Substitutions in an antibody against a Clostridium resolvase

The target is a resolvase from Clostridium: MYRIIDGVKKSSDWYKKILNEKDEEIKRLSDEISRLRCEIEGYKRSEKNKRGAGRKPKFNDHEIELIKMYRIQGHTVKTLSEMFECSVGLISKVLKEDKE

The starting antibody Fv, numbered sequentially along each chain, is: VH: QVQLQESGPGLVAPSQSLSITCTVSGFSLTDRNVNWVRQPPGKGLEWLGMITASGSAYYNSALKSRLSISKDNSKSQVFLKMNSLHTDDTARYYCARGFAGNLEYWGQGTTLTVSS VL: DIVLTQSPASLSASVGETVTITCRASGNIGFVLAWYQQKQGKSPQLLVYYASNLEDGVPSRFSGSGSGTQYSLKINSLQPDDFGSYYCQHHDPFSATFGGGTKLEIK

This is the structural model for those sequences.
Amino acid sequence: MYRIIDGVKKSSDWYKKILNEKDEEIKRLSDEISRLRCEIEGYKRSEKNKRGAGRKPKFNDHEIELIKMYRIQGHTVKTLSEMFECSVGLISKVLKEDKE
Amino acid sequence: QVQLQESGPGLVAPSQSLSITCTVSGFSLTDRNVNWVRQPPGKGLEWLGMITASGSAYYNSALKSRLSISKDNSKSQVFLKMNSLHTDDTARYYCARGFAGNLEYWGQGTTLTVSS
Amino acid sequence: DIVLTQSPASLSASVGETVTITCRASGNIGFVLAWYQQKQGKSPQLLVYYASNLEDGVPSRFSGSGSGTQYSLKINSLQPDDFGSYYCQHHDPFSATFGGGTKLEIK
């Protein structure tokens, strides 16, 4: 069995580095997609809050309270995302907003 | 421009099966949940079940053994199927869409008569 | 399972009157109650959601109130277009139930 030639070994290490860079870029793009989806859902929901409200959140106060209440009752983030017709990330964001 | 429209067989014999189609426009079935509601003549509204954007179906517990809800996202169609029909199943059948269970948009409904 | 009981089952009133329709839940449902209007031969229309939020396009003479187990729909200064049937509705994740309805008739 021949050892891997120095160029091939360097190419293998180079490929690992490139794959790591691509993985980091995929993660960054995934985070950006999640942020943009959150912003778009906020615009869609704000039409339900036109009366009496300024710049509107993704969910009105009732829906925020309801999401939190259902979570305490044991409903999963996935179940809530299906009920409220939005991403899991948006539900998770609502549940985190009481921290910090 | 959100629209829902029901179509069905009109008249069906007892013990047979029902299939009603809800055709939607102005939104994607991959984004929204759809509900089914019926109303017997001269009586109140009864929720039958729903299908989520992701394709999960849920049913009124009293009717669950006879109901099946499915959809074809590419055709913008939701299907309600009910087995073992009785004359008590005579009703107007609606599909409806809303937000978090508040039913904002309704079809015109389709009448099913179950009679021998 | 939550059961909704509406009262009265029917009501006669004149144009210009103020009426109140009630909905009682068999258990605490918080603010998760909606009201629908159905005119004869038509599909239901959402009036109120989350107990007191008025749907867009619904006249301000309609108002919803209540919490816990007792809810009301109030219609001020009845108009001819307001006669029909009214239903309350509660939902939780992936289920819903309607009250038995209240028929509002012209006197």

All structures and binding effects described here are computed predictions, and nothing has been measured.

What happens with light D to E at position 92 and light F to Y at position 94? Light D92 grazes target Y70 and M83, while light F94 rests against target T79, E82 and M83. Predicted binding is about the same, so the starting design stays. Light E92 remains marginal. In a shifted pose, light Y94 hydrogen bonds to target T79 and E82 but gives up packing on M83, an exchange that may roughly cancel out.

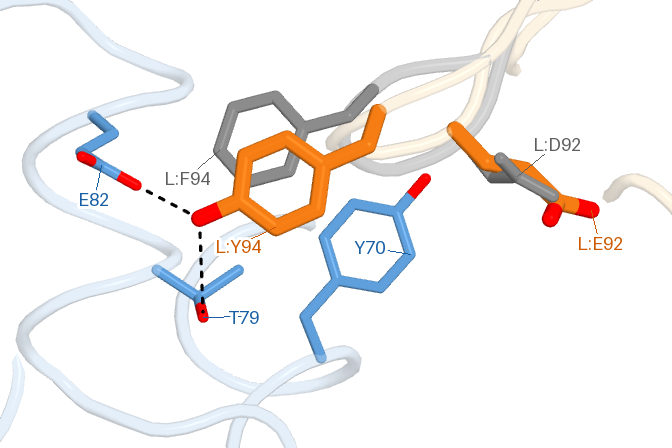
Light F to Y at position 94 and D to E at position 92 near target Y70, T79 and E82, with old side chains gray, new ones orange and target residues blue. Dashes in these pictures mark polar contacts in a single prediction; some don't hold up in repeat predictions, and the text doesn't count them.

How about heavy F to I at position 99 with light Y to P at position 50? Heavy F99 leans on target K48, and light Y50 lies against target H62, E63 and L66, hydrogen bonding to E63. This design is predicted to bind far worse and is dropped. Heavy I99 meets target F84, light P50 keeps only target H62, and light F31 loses its packing as the pose moves. Proline probably cannot replace tyrosine's broad ring and hydroxyl, though either substitution could contribute.

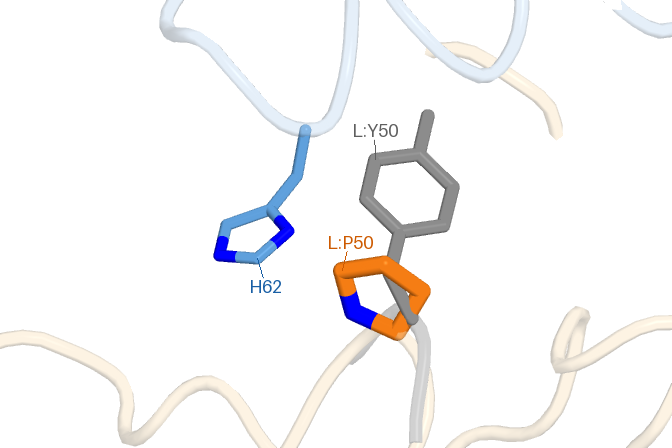
Light Y to P at position 50 beside target H62.

What follows from heavy G to R at position 98 and light D to E at position 56? Heavy G98 only brushes target E85, as light D56 does target R51. Predicted binding is far worse, and the pair is discarded. No reliable pose emerges, so contacts cannot explain why. One possibility is that arginine does not fit where the loop had a small, flexible glycine.

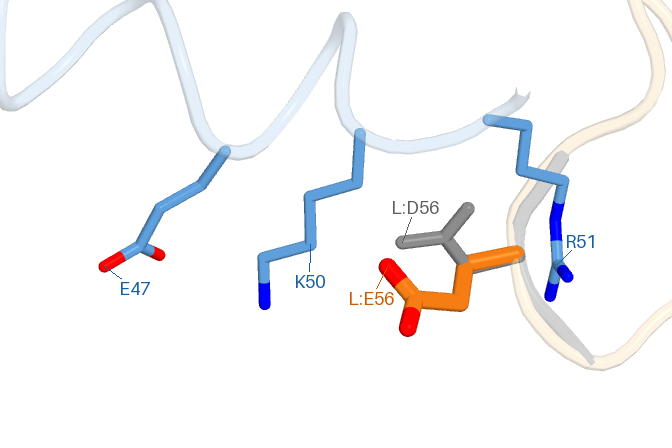
Light D to E at position 56, overlaid on the earlier pose near target E47, K50 and R51.

Does it matter if heavy D to E at position 31 accompanies light Y to Q at position 49? Heavy D31 skims target E85, and light Y49, in the framework, skims target N60. Predicted binding hardly changes, and neither is kept. Heavy E31 grazes target G54 and E85, light Q49 has no lasting contact, and a shift brings heavy F99 against target F59, E63 and F84. Both substituted positions seem peripheral.

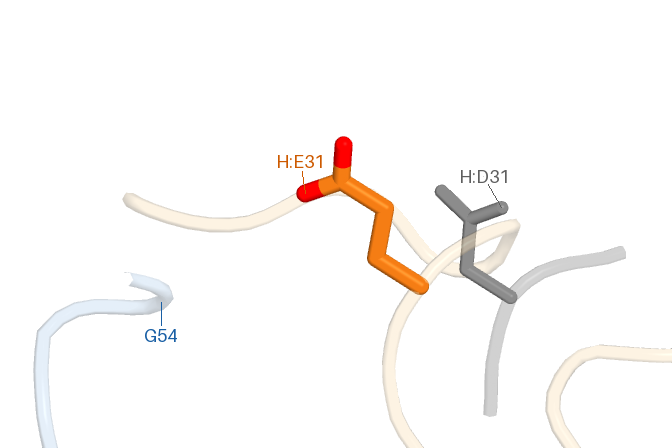
Heavy D to E at position 31 near target G54.

What if light Y to P at position 50 comes with light N to Q at position 53? Light Y50 covers target H62, E63 and L66, and light N53 hydrogen bonds to that same H62. The design is predicted to bind far worse and is set aside. Its placement is uncertain, but the substitution it shares with the second design casts suspicion on losing the tyrosine.

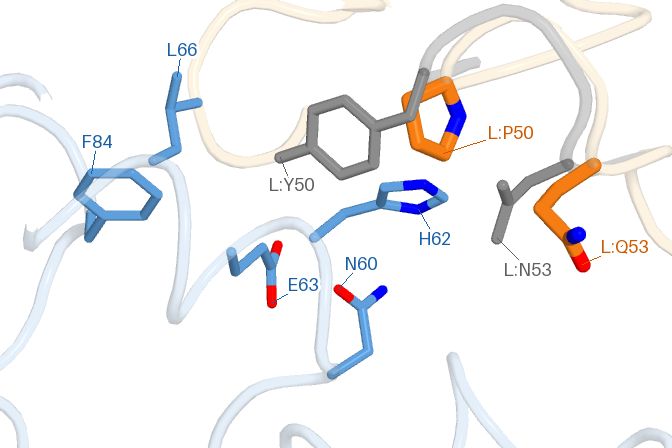
Light Y to P at position 50 and N to Q at position 53, overlaid on the earlier pose near target H62, E63 and L66.

How does light Y to Q at position 50 fare alongside heavy R to Q at position 32? Light Y50 packs and hydrogen bonds at target E63, while heavy R32 forms a salt bridge with target E85. The prediction is much worse binding, with no dependable pose, so neither is adopted. Glutamine can hydrogen bond but has neither a ring nor a charge, and both losses may matter.

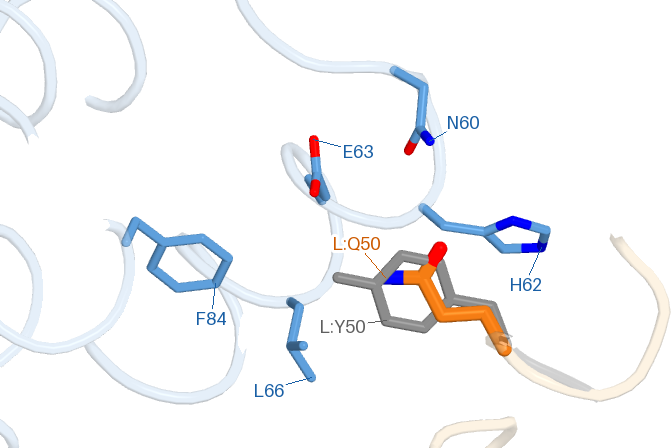
Light Y to Q at position 50, overlaid on the earlier pose near target H62, E63 and L66.

And light Y to K at position 50 with heavy T to S at position 52? Light Y50 sits on target H62, L66 and the acidic E63, whereas heavy T52 scarcely reaches target E82. This design is also predicted to bind far worse and is dropped, its position unresolved. Lysine could in principle pair with target E63, but charge appears to be a poor replacement for the ring's packing.

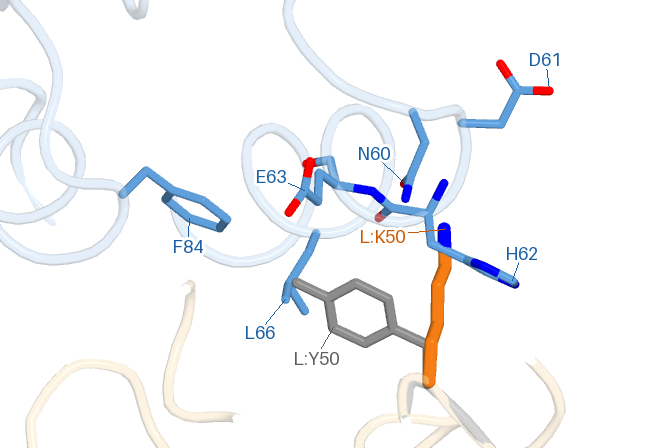
Light Y to K at position 50, overlaid on the earlier pose near target D61, H62, E63 and L66.

What comes of heavy A to F at position 100 and light P to L at position 93, each in its chain's third binding loop? Heavy A100 touches target F84, and light P93 lies against target Y70, H75 and M83. The pair is predicted to bind better and becomes the best design so far. Heavy F100 spans target L66, Y70 and F84. Light L93 keeps proline's partners, adds target L80 and makes a backbone hydrogen bond to target Y70. The pose shifts, and light N53 loses its bond to target H62. Larger nonpolar side chains probably cover this hydrophobic helical surface more fully, although their separate contributions are unknown.

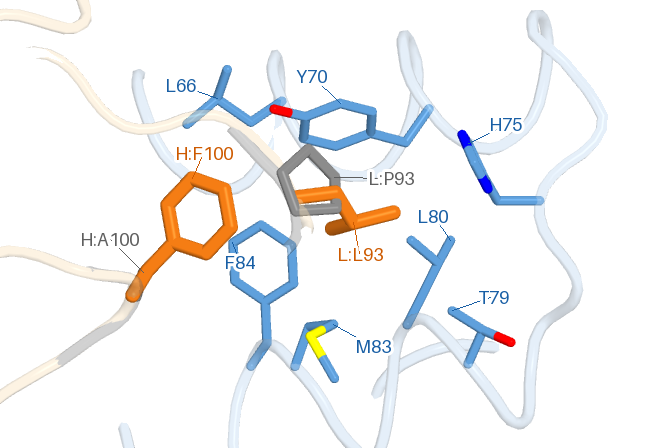
Light P to L at position 93 and heavy A to F at position 100 among target L66, Y70, H75, L80, M83 and F84.

On that background, what do light H to F at position 91 and light D to Y at position 92 do? Light H91 has no stable target contact, and light D92 just grazes target Y70. Predicted binding is better, and both are carried forward in the best design so far. Light F91 settles against target L66 and M83. Light Y92 packs against target Y70 and Q73 and hydrogen bonds to Q73 and H75, while heavy F100 moves onto target F59 and E63. The likely gain comes from turning two nearly idle positions into contacts.

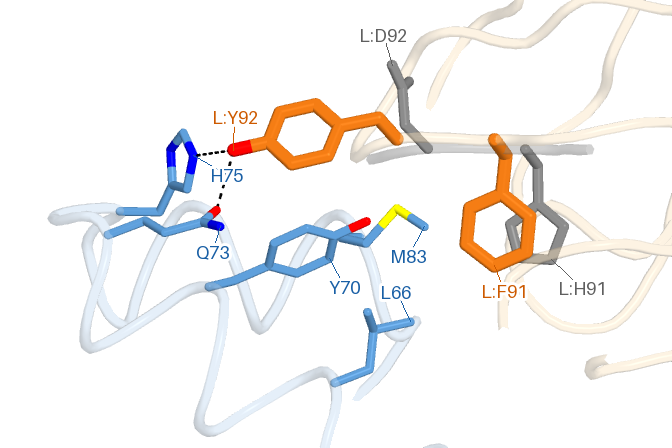
Light H to F at position 91 and D to Y at position 92 with target L66, Y70, Q73, H75 and M83.

What is the effect of heavy N to K at position 33 with light F to S at position 31? Heavy N33 hydrogen bonds to the backbone of target E82 and, through its own backbone, to target E85. Light F31 covers target H62, E65 and L66. The design is predicted to bind worse and is not kept. Heavy K33 gains a salt bridge with target E85 and bonds to the backbone of M83 instead of E82, but light S31 makes no steady contact. The lost aromatic packing may outweigh the new charge pair.

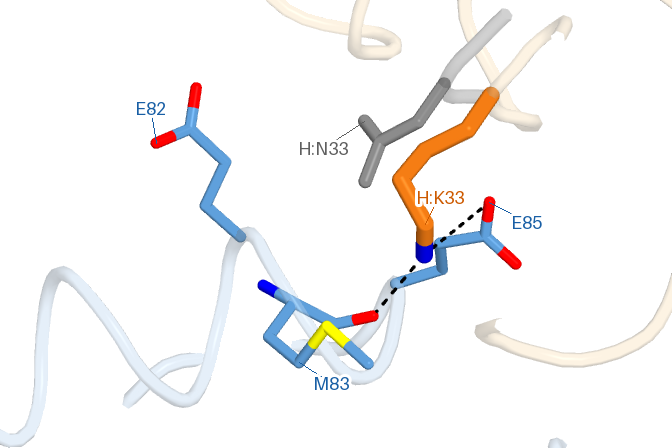
Heavy N to K at position 33 beside target E82, M83 and E85.

Where do heavy S to R at position 56 and light Y to D at position 92 lead? Heavy S56 brushes target E82, while light Y92 engages target Y70, Q73 and H75. Predicted binding worsens, so the best design so far stands. Heavy R56 still hardly reaches target E82. Light D92 only hydrogen bonds to target Y70, and light F91 slips off target L66. Aspartate's shorter reach is the likelier cause, though it is not tested alone.

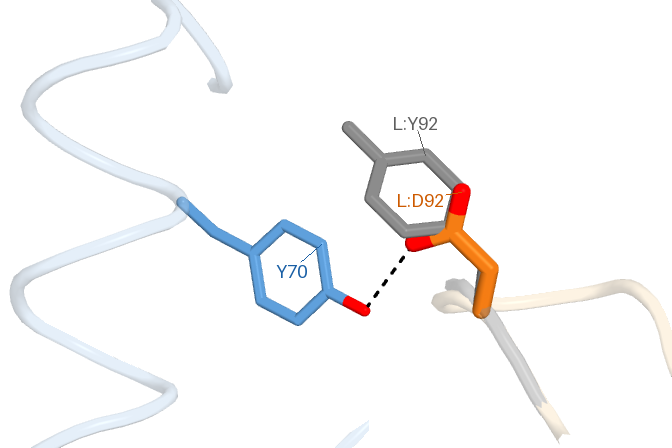
Light Y to D at position 92 beside target Y70.

What about heavy T to N at position 52 with light Y to H at position 50? Heavy T52 is at the edge of target E82, and light Y50 now rests on target H62 and E63, still bonding to E63. Far worse binding is predicted, with no trustworthy pose, and the pair is dropped. Histidine is aromatic but smaller and more polar, which suggests that tyrosine's size and hydroxyl matter here.

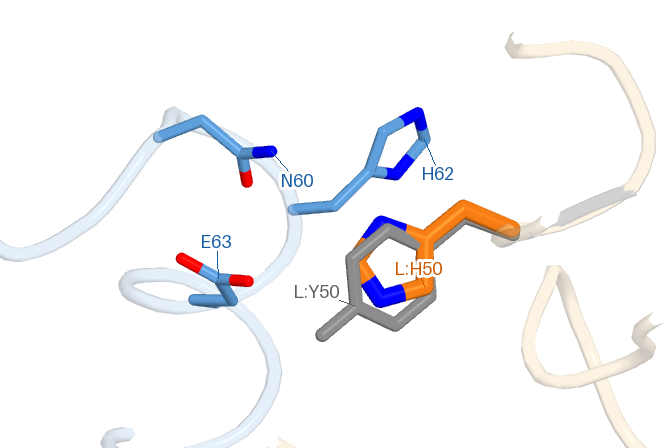
Light Y to H at position 50, overlaid on the earlier pose near target N60, H62 and E63.

How does the design respond to light Y to R at position 49 and light L to H at position 93? Light Y49 skims target N60, while light L93 nestles among target Y70, H75, T79 and M83. The result is predicted to bind worse, and neither substitution is retained. Light R49 finds no steady partner, and light H93 keeps only target H75, losing the backbone bond to Y70. A polar ring probably suits this largely nonpolar patch less well than leucine.

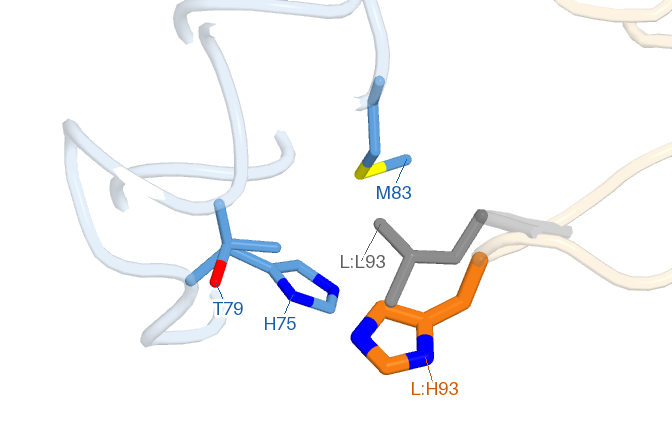
Light L to H at position 93 near target H75, T79 and M83.

What results from light F to N at position 91 and light Y to D at position 92? Light F91 lies against target L66 and M83, and light Y92 reaches target Y70, Q73 and H75. This design is predicted to bind worse, so both rings stay. Light N91 has no lasting contact, and light D92 packs and hydrogen bonds only with target Y70. Short polar side chains probably leave bare the surface that the rings cover.

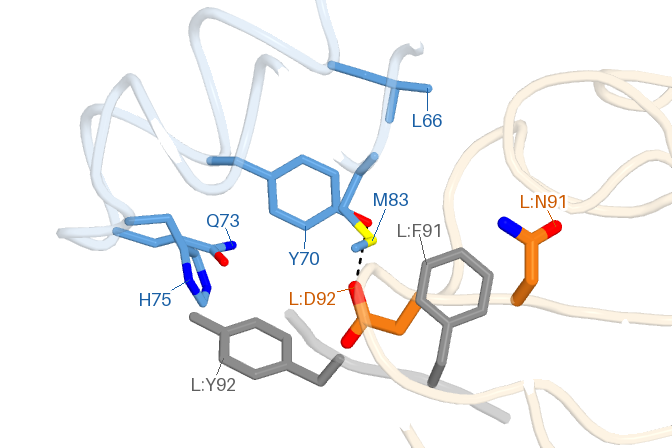
Light F to N at position 91 and Y to D at position 92 near target L66, Y70, Q73, H75 and M83.

What changes with heavy S to A at position 54 and heavy S to N at position 56? Heavy S54 hydrogen bonds to target E82, which heavy S56 only grazes. Predicted binding stays about level, and the serines remain. Heavy A54 packs against target E82 while heavy N56 supplies a hydrogen bond to it, so one position may compensate for the other.

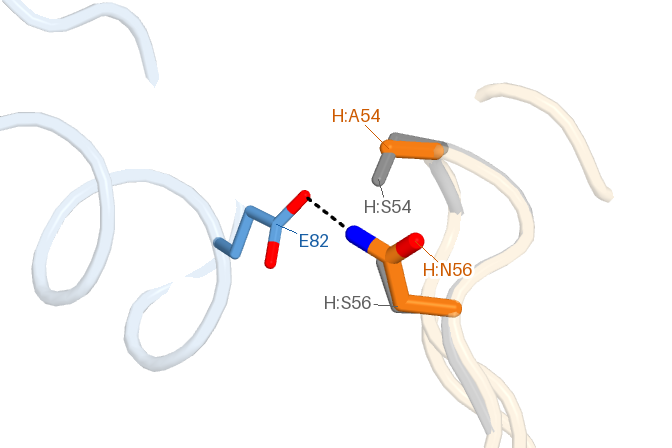
Heavy S to A at position 54 and S to N at position 56 beside target E82.

The best design overall carries heavy F100 with light F91, Y92 and L93. It is predicted to bind far better than the start, with moderate confidence in its modelled interface. Its sequence is: VH: QVQLQESGPGLVAPSQSLSITCTVSGFSLTDRNVNWVRQPPGKGLEWLGMITASGSAYYNSALKSRLSISKDNSKSQVFLKMNSLHTDDTARYYCARGFFGNLEYWGQGTTLTVSS VL: DIVLTQSPASLSASVGETVTITCRASGNIGFVLAWYQQKQGKSPQLLVYYASNLEDGVPSRFSGSGSGTQYSLKINSLQPDDFGSYYCQHFYLFSATFGGGTKLEIK

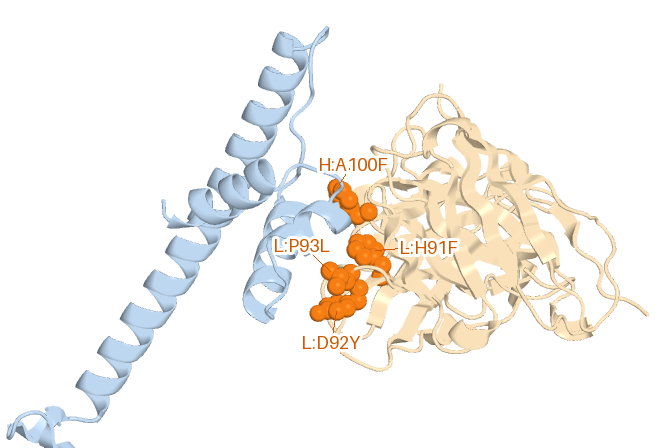
The whole final complex, with the target pale blue, the antibody pale orange and the side chains that differ from the start as orange spheres.

Against this target, the predictions favor broad aromatic and nonpolar coverage of the helices. That means phenylalanine at heavy 100 against target F59, M83 and F84, phenylalanine at light 91 against target L66 and M83, and leucine at light 93 among target Y70, H75 and M83, with light F31 and F94 adding further rings. Tyrosine suits the places that offer both packing and hydrogen bonds: light 50 at target H62 and E63, and light 92 at target Y70, Q73 and H75. The acidic target E82 and E85 are met by polar or positive partners, here heavy R32, N33 and S54.

Because substitutions come in pairs, each position's role is an inference. The clearest warning is against replacing light Y50, since every design without it is predicted to bind far worse. The predictions also argue against short polar side chains at light 31, 91 and 92, histidine at light 93 and, less certainly, a bulky residue at heavy 98.